User: How can a small helical protein cover a surface that mixes greasy side chains with charged ones? The site is on a DUF2384 domain-containing protein from Mycobacteroides chelonae, and the binder is a 77-residue minibinder.

Target: MASGAVDAEPSLDPREVVMAQARMILGDPLAALVNGSLSEPADSGQRDVQFMRSSVALAAFRLVAERNGEGLAKNWLISANGMADEAPVDLLYQGRYSDVMAAAETLVLSQ

Starting binder: SRIKAIKVLIEAVEGLLDSDDEELLKDMLEMLEKMEEKLKKEIEEDPDDEELIDVYEQTAELIEKLKKIIKEKEEKQ

Structure prediction before any mutation:
């Protein structure tokens, strides 16, 4: 059964794996919102940013979902917190990846 | 801040080291630096957690690598 590893070859690009995981785990509508794009990236820079946004979103999602469930974690990604606070997806658009992770950790600790 | 999430972020940054998007590279560096600070504090509270130490060391190494890449790109301009 040495051929088990061959099943991973059709999609060897790690970026495509992460993007596919984002769509599978978050669902197509939320994954598209996280990316900030609806379709194919226009250039390599947009592709790189989409990959980073998806990676941060998945990391934060797994932290929150592990403790609080997937439904809450998905809603949290798009929910503004407090008065002038921004939703995690809006922080992703600004490149504020550490703030997304800090927000996830704060939520988990408040439980 | 669990090890799984940190490894996802380390892998993402490693996959983007050759990016031409300097703003993205700098945003990633800021994220790693904040992550390193948190890991250092967590290790101080639990110095026997070998997994924490391992990801801290990976993060520190990646930070130095990314700083070098950014510096080299700035010097080419």
């Amino acid at each position: 059964m040495a051929s088990g590893a061959v099943d991973a070859e059709p999609s060897l690009d790690p970026r495509e794996v992460v993007m596919a995981q984002a769509r599978m785990i978050l669902g197509d509508p939320l994954a598209a919102l996280v990316n900030g794009s609806l379709s194919e990236p226009a250039d390599s820079g947009q592709r790189d940013v989409q990959f980073m946004r998806s990676s941060v979103a998945l990391a934060a999602f797994r932290l929150v979902a592990e403790r609080n469930g997937e439904g809450l974690a998905k809603n949290w990604l798009i929910s503004a917190n407090g008065m002038a606070d921004e939703a995690p997806v809006d922080l992703l658009y600004q490149g504020r990846y550490s703030d997304v992770m800090a927000a996830a950790e704060t939520l988990v600790l408040s439980q | 801040s669990r090890i799984k999430a940190i490894k996802v972020l380390i892998e993402a940054v490693e996959g983007l080291l050759d990016s031409d998007d300097e703003e993205l590279l700098k945003d990633m560096l800021e994220m790693l630096e904040k992550m390193e600070e948190k890991l250092k504090k967590e290790i101080e509270e639990d110095p026997d957690d070998e997994e924490l130490i391992d990801v801290y060391e990976q993060t520190a190494e990646l930070i130095e690598k990314l700083k070098k890449i950014i510096k080299e790109k700035e010097e080419k301009q």

Advisor: It has to bury nonpolar groups while leaving charges with partners or water. Here the binder's first two helices lie across the target's Phe51, Met52 and Tyr97, with the loop between them near the target's Asp48. All structures and outcomes are computed, so better and worse reflect predictions, never measured affinities. Each trial is compared with the incumbent, the best design so far.

User: What does A5S do in the binder's first helix?

Advisor: Predicted affinity is essentially unchanged. Ala5 rests against the target's Ala59 and Leu63. Serine loses Leu63 but hydrogen-bonds to the backbone of Ala59, perhaps an even trade. The starting design stays.

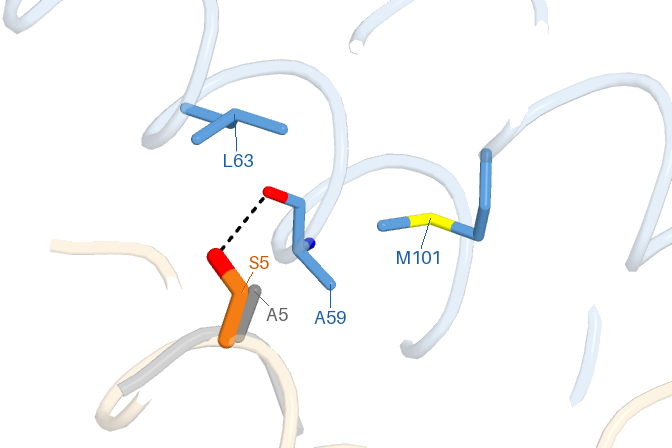
A5S beside target Ala59, Leu63 and Met101, with the old side chain gray, the new one orange and target residues blue. The close-ups each come from a single predicted structure, whose polar contacts are dashed; a bond that most other predictions lack is treated as absent in the text.

User: And V8I, one turn along?

Advisor: It makes no real difference to predicted affinity. Val8 only grazes the target's Ser55, Ala59 and Arg62. Isoleucine sits more firmly against the first two, apparently for little benefit, and is not kept.

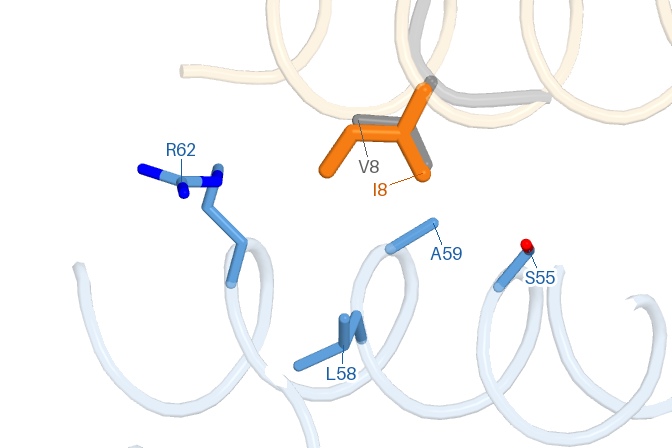
V8I with target Ser55, Leu58, Ala59 and Arg62.

User: What about A5L?

Advisor: Predicted affinity again holds level, so the incumbent stands. Leucine retains the target's Ala59 and Leu63 and adds Arg62, while binder Leu9 picks up target Ser55. Position 5 seems tolerant of both size and polarity.

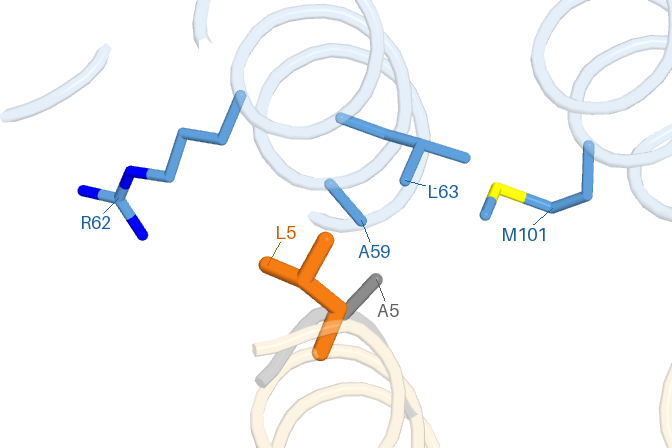
A5L with target Ala59, Arg62, Leu63 and Met101.

User: How does V8F/V13P fare?

Advisor: Predicted affinity is far lower, and both are dropped. Phe8 reaches the target's Val18, Ser55 and Leu58, while Pro13 loses valine's faint touch on target Met52. Proline lacks the amide hydrogen a helix needs, making it a suspect, but this trial cannot separate the two.

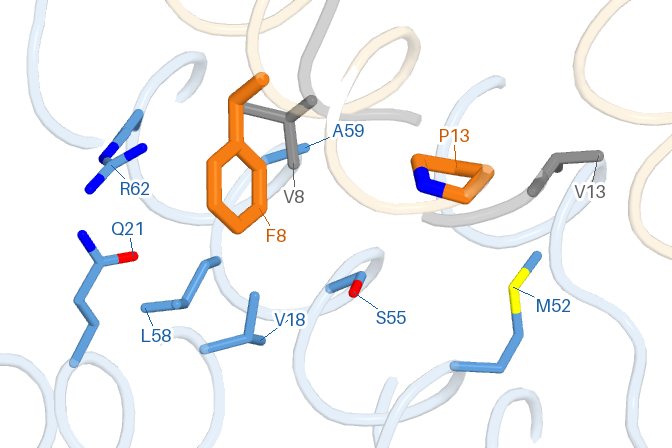
V8F/V13P with target Val18, Gln21, Met52, Ser55, Leu58, Ala59 and Arg62.

User: What happens with S1I, at the binder's tip?

Advisor: It lowers predicted affinity and is discarded. Ser1 brushes the target's Leu63, and isoleucine brushes Glu66 instead. Such faint contacts do not explain the loss.

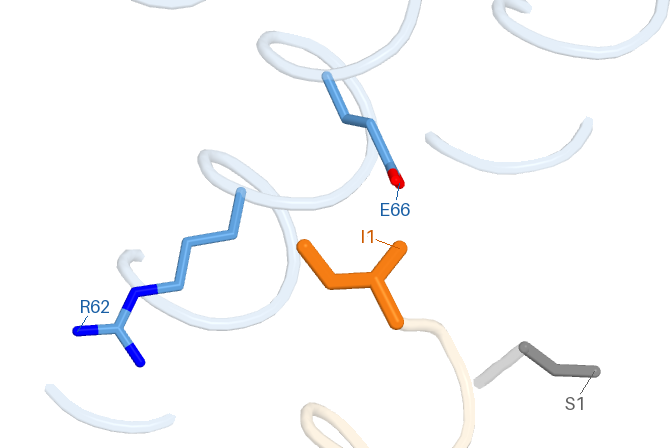
S1I with target Arg62 and Glu66, the old binder laid onto the new pose.

User: And L16Y, near the end of the first helix?

Advisor: Predicted affinity is much lower, so leucine stays. Leu16 nestles among the target's Asp48, Phe51 and Met52, whereas the tyrosine variant cannot be placed reliably. Its long, hydroxyl-tipped ring may not fit there.

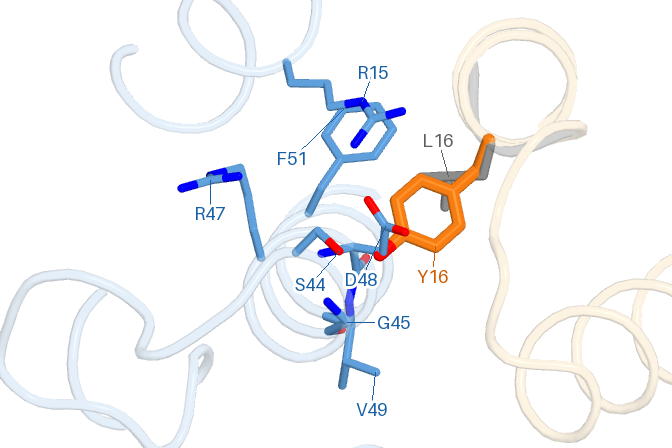
L16Y laid onto the earlier design's pose, with target Arg15, Ser44, Gly45, Arg47, Asp48, Val49 and Phe51.

User: What does L24G do in the second helix?

Advisor: The result is far lower predicted affinity. Leu24 spans the target's Asp48, Val49, Met52 and Tyr97, and with glycine the binder's placement becomes uncertain. Removing the side chain probably leaves a gap and loosens the helix. Leu24 is retained.

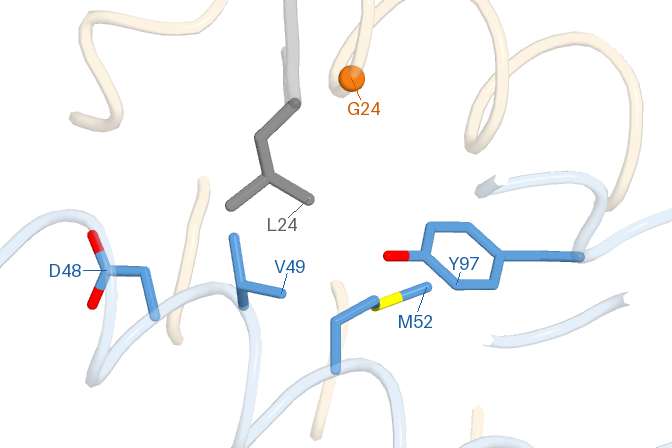
L24G with target Asp48, Val49, Met52 and Tyr97.

User: What about A12I, back in the first helix?

Advisor: Predicted affinity is sharply lower, and the substitution is dropped. Ala12 meets the target's Phe51, and isoleucine adds Val18 and Ser55. Extra contact need not mean better fit: a branched side chain may crowd a close approach between helices.

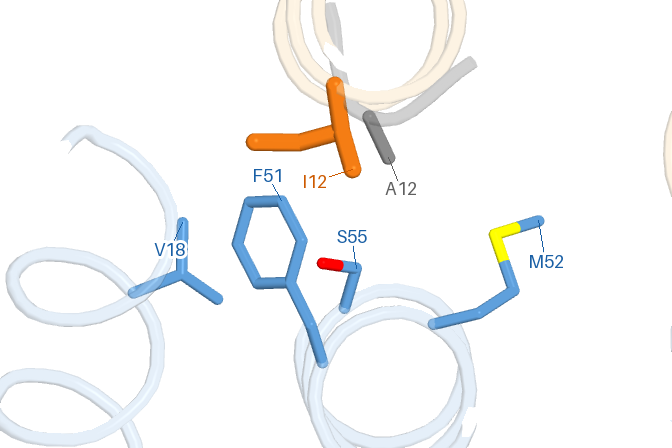
A12I with target Val18, Phe51, Met52 and Ser55.

User: And A12G?

Advisor: This too leaves predicted affinity far lower. Glycine only skims the target's Phe51 and Ser55, though binder Met31 gains target Met101. Alanine stays, its methyl apparently filling a small space while supporting the helix.

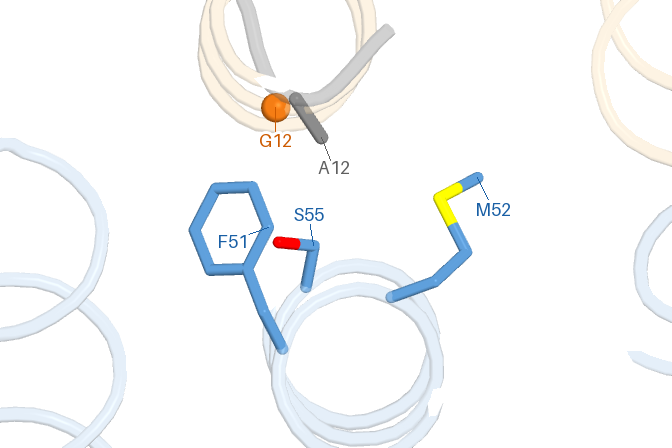
A12G with target Phe51, Met52 and Ser55.

User: How does S19F go, in the connecting loop?

Advisor: Much lower affinity is predicted, so serine remains. Ser19 hydrogen-bonds to the target's Asp48, and the variant yields no dependable arrangement. Phenylalanine cannot supply that bond, and its bulk may obstruct the loop.

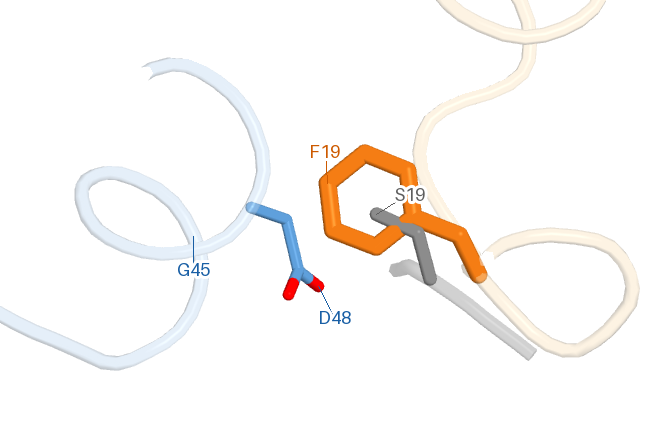
S19F with target Gly45 and Asp48.

User: What about M31F in the second helix?

Advisor: Predicted affinity is higher, making this the incumbent. Phenylalanine keeps methionine's target partners, Met52, Tyr97 and Ser98. Elsewhere, binder Leu9, Val13 and Ser19 settle against target Ser55, Met52 and Asp48, respectively. A rigid ring may fill this largely nonpolar patch better and seat the whole binder more snugly.

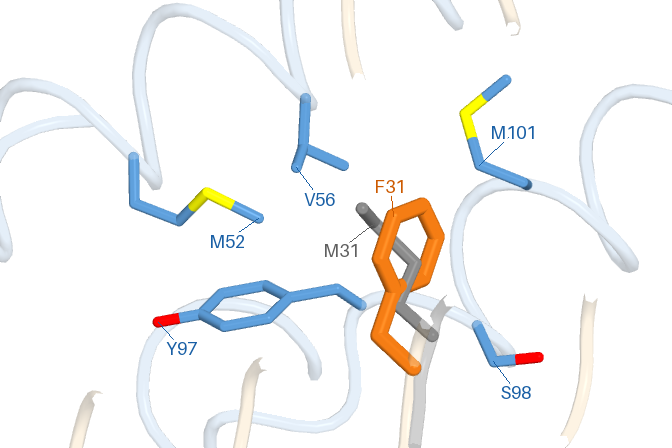
M31F with target Met52, Val56, Tyr97, Ser98 and Met101.

User: What does A12P/L24M do to that design?

Advisor: It gives far lower predicted affinity, and neither is kept. With no trustworthy placement, Ala12's contact with target Phe51 and Leu24's with the target's Met52 region are both in doubt. Proline could distort the helix and methionine could fit loosely, but neither is tested alone.

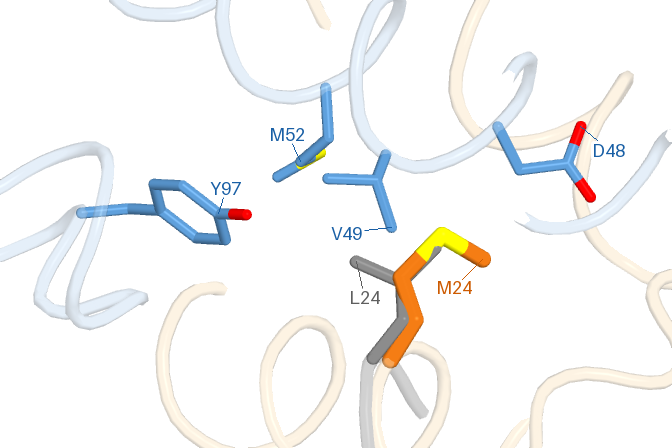
The L24M substitution with target Asp48, Val49, Met52 and Tyr97.

User: And D27T?

Advisor: Predicted affinity is lower, so aspartate stays. Both side chains lie against the target's Gly95 and Tyr97, but binder Leu24 now loses Tyr97 while binder Phe31 gains target Met101. Threonine, branched close to the backbone, may shift the second helix unfavorably.

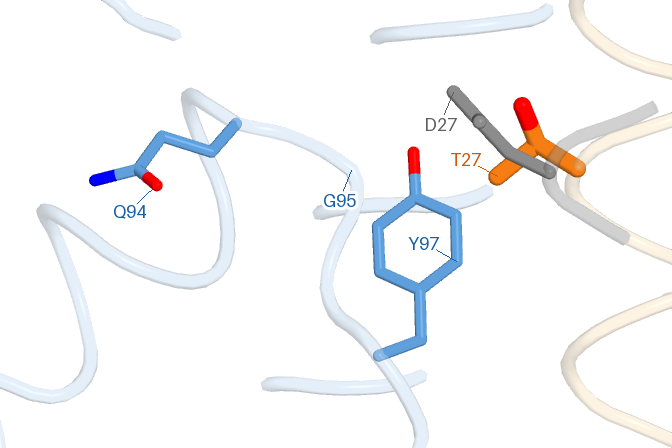
D27T with target Gln94, Gly95 and Tyr97.

User: What happens with L16Q?

Advisor: Predicted affinity comes out much lower, and the incumbent holds. Leucine's fit against the target's Asp48, Phe51 and Met52 gives way to an unresolved binding mode. Glutamine is similar in size but polar, so together with tyrosine it suggests a need for a compact, nonpolar side chain.

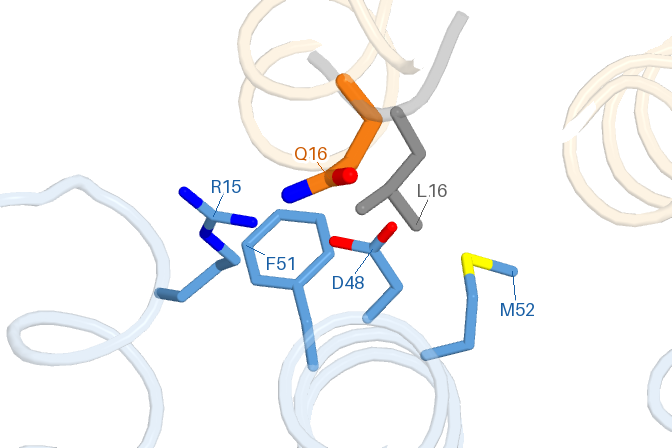
L16Q with target Arg15, Asp48, Phe51 and Met52.

User: How about V8F/D21N?

Advisor: The pair has higher predicted affinity and joins M31F in the incumbent. Val8 has no stable target partner, whereas Phe8 reaches the target's Val18, Ser55 and Leu58. In the binder's loop, Asp21 grazes target Gly45 and Val49, while asparagine's amide can donate a hydrogen bond and makes one to the Gly45 backbone. Binder Asp27 loses target Gly95. Either substitution could contribute, and Phe8's presence here points further toward proline as the trouble in V8F/V13P.

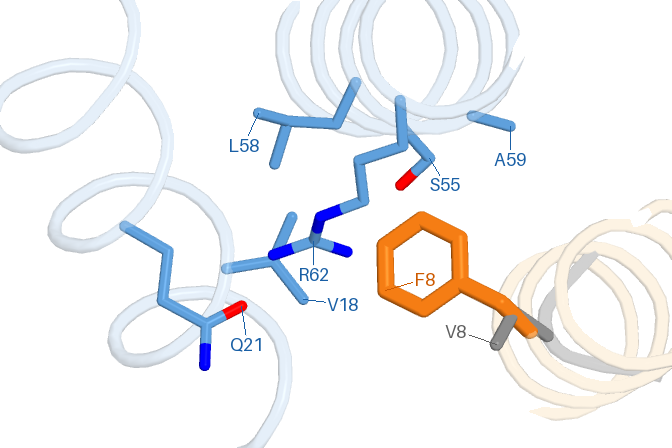
The V8F substitution with target Val18, Gln21, Ser55, Leu58, Ala59 and Arg62.

User: What does F8I do from there?

Advisor: Predicted affinity is lower, so Phe8 stays. Isoleucine gives up the target's Val18, Ser55 and Leu58 and merely brushes Arg62, although binder Asp27 regains target Gly95. With Asn21 held constant, this isolates the ring's advantage over isoleucine, probably its longer reach.

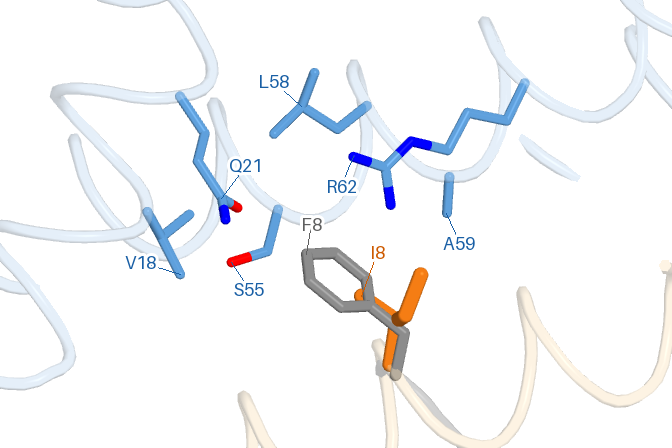
F8I with target Val18, Gln21, Ser55, Leu58, Ala59 and Arg62.

User: And S19F on this incumbent?

Advisor: Once more, predicted affinity is far lower, and serine is kept. Ser19 both touches and hydrogen-bonds to the target's Asp48, and the variant again lacks a credible placement. The gains elsewhere do not appear to compensate.

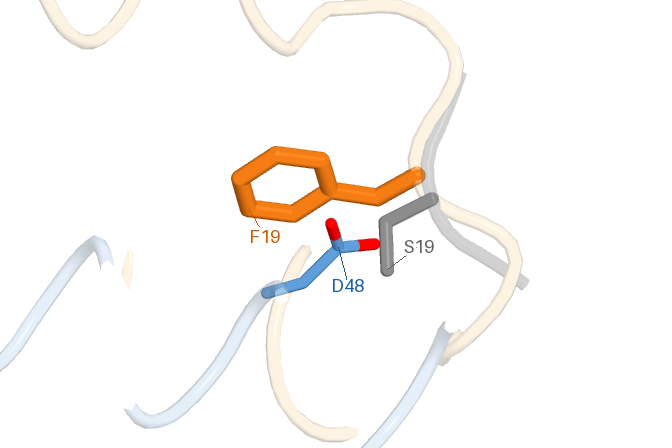
S19F with target Asp48.

User: Which design is best overall, and what does this target want?

Advisor: The best carries V8F/D21N/M31F, with a confidently modelled interface and higher predicted affinity than the start.

Final binder: SRIKAIKFLIEAVEGLLDSDNEELLKDMLEFLEKMEEKLKKEIEEDPDDEELIDVYEQTAELIEKLKKIIKEKEEKQ

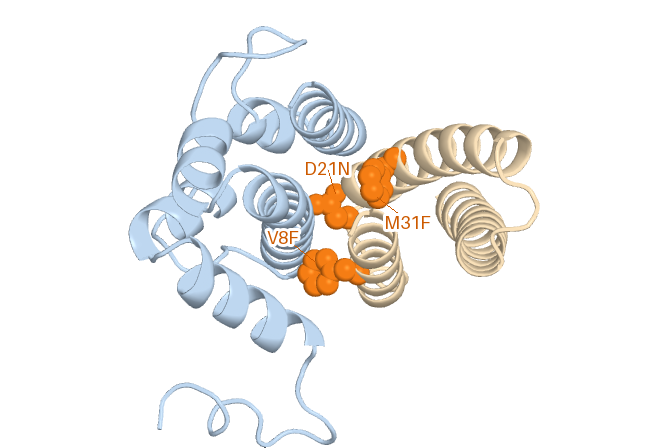
The whole final complex, with the target pale blue, the binder pale orange and side chains that differ from the start as orange spheres.

The predictions favor a nonpolar core with closely matched side chains. Binder Leu16 and Leu24 flank the target's Asp48 and Met52, and Ala12 suits the spot against target Phe51 better than glycine or isoleucine. Phenylalanine is preferred at binder position 31, against target Met52 and Tyr97, and at position 8, reaching target Val18 and Leu58.

In the binder's loop, they favor small hydrogen-bond donors: Ser19 for target Asp48 and possibly Asn21 for the target's Gly45 backbone, though D21N is never tested alone. Binder position 5 accepts alanine, serine or leucine, while Ser1 and Asp27 fare better than the replacements tried.

They argue against tyrosine or glutamine at binder position 16, glycine at 24, phenylalanine at 19 and, less certainly, proline within the first helix. Added bulk is predicted to help only at particular sites, and more contact alone is no guarantee.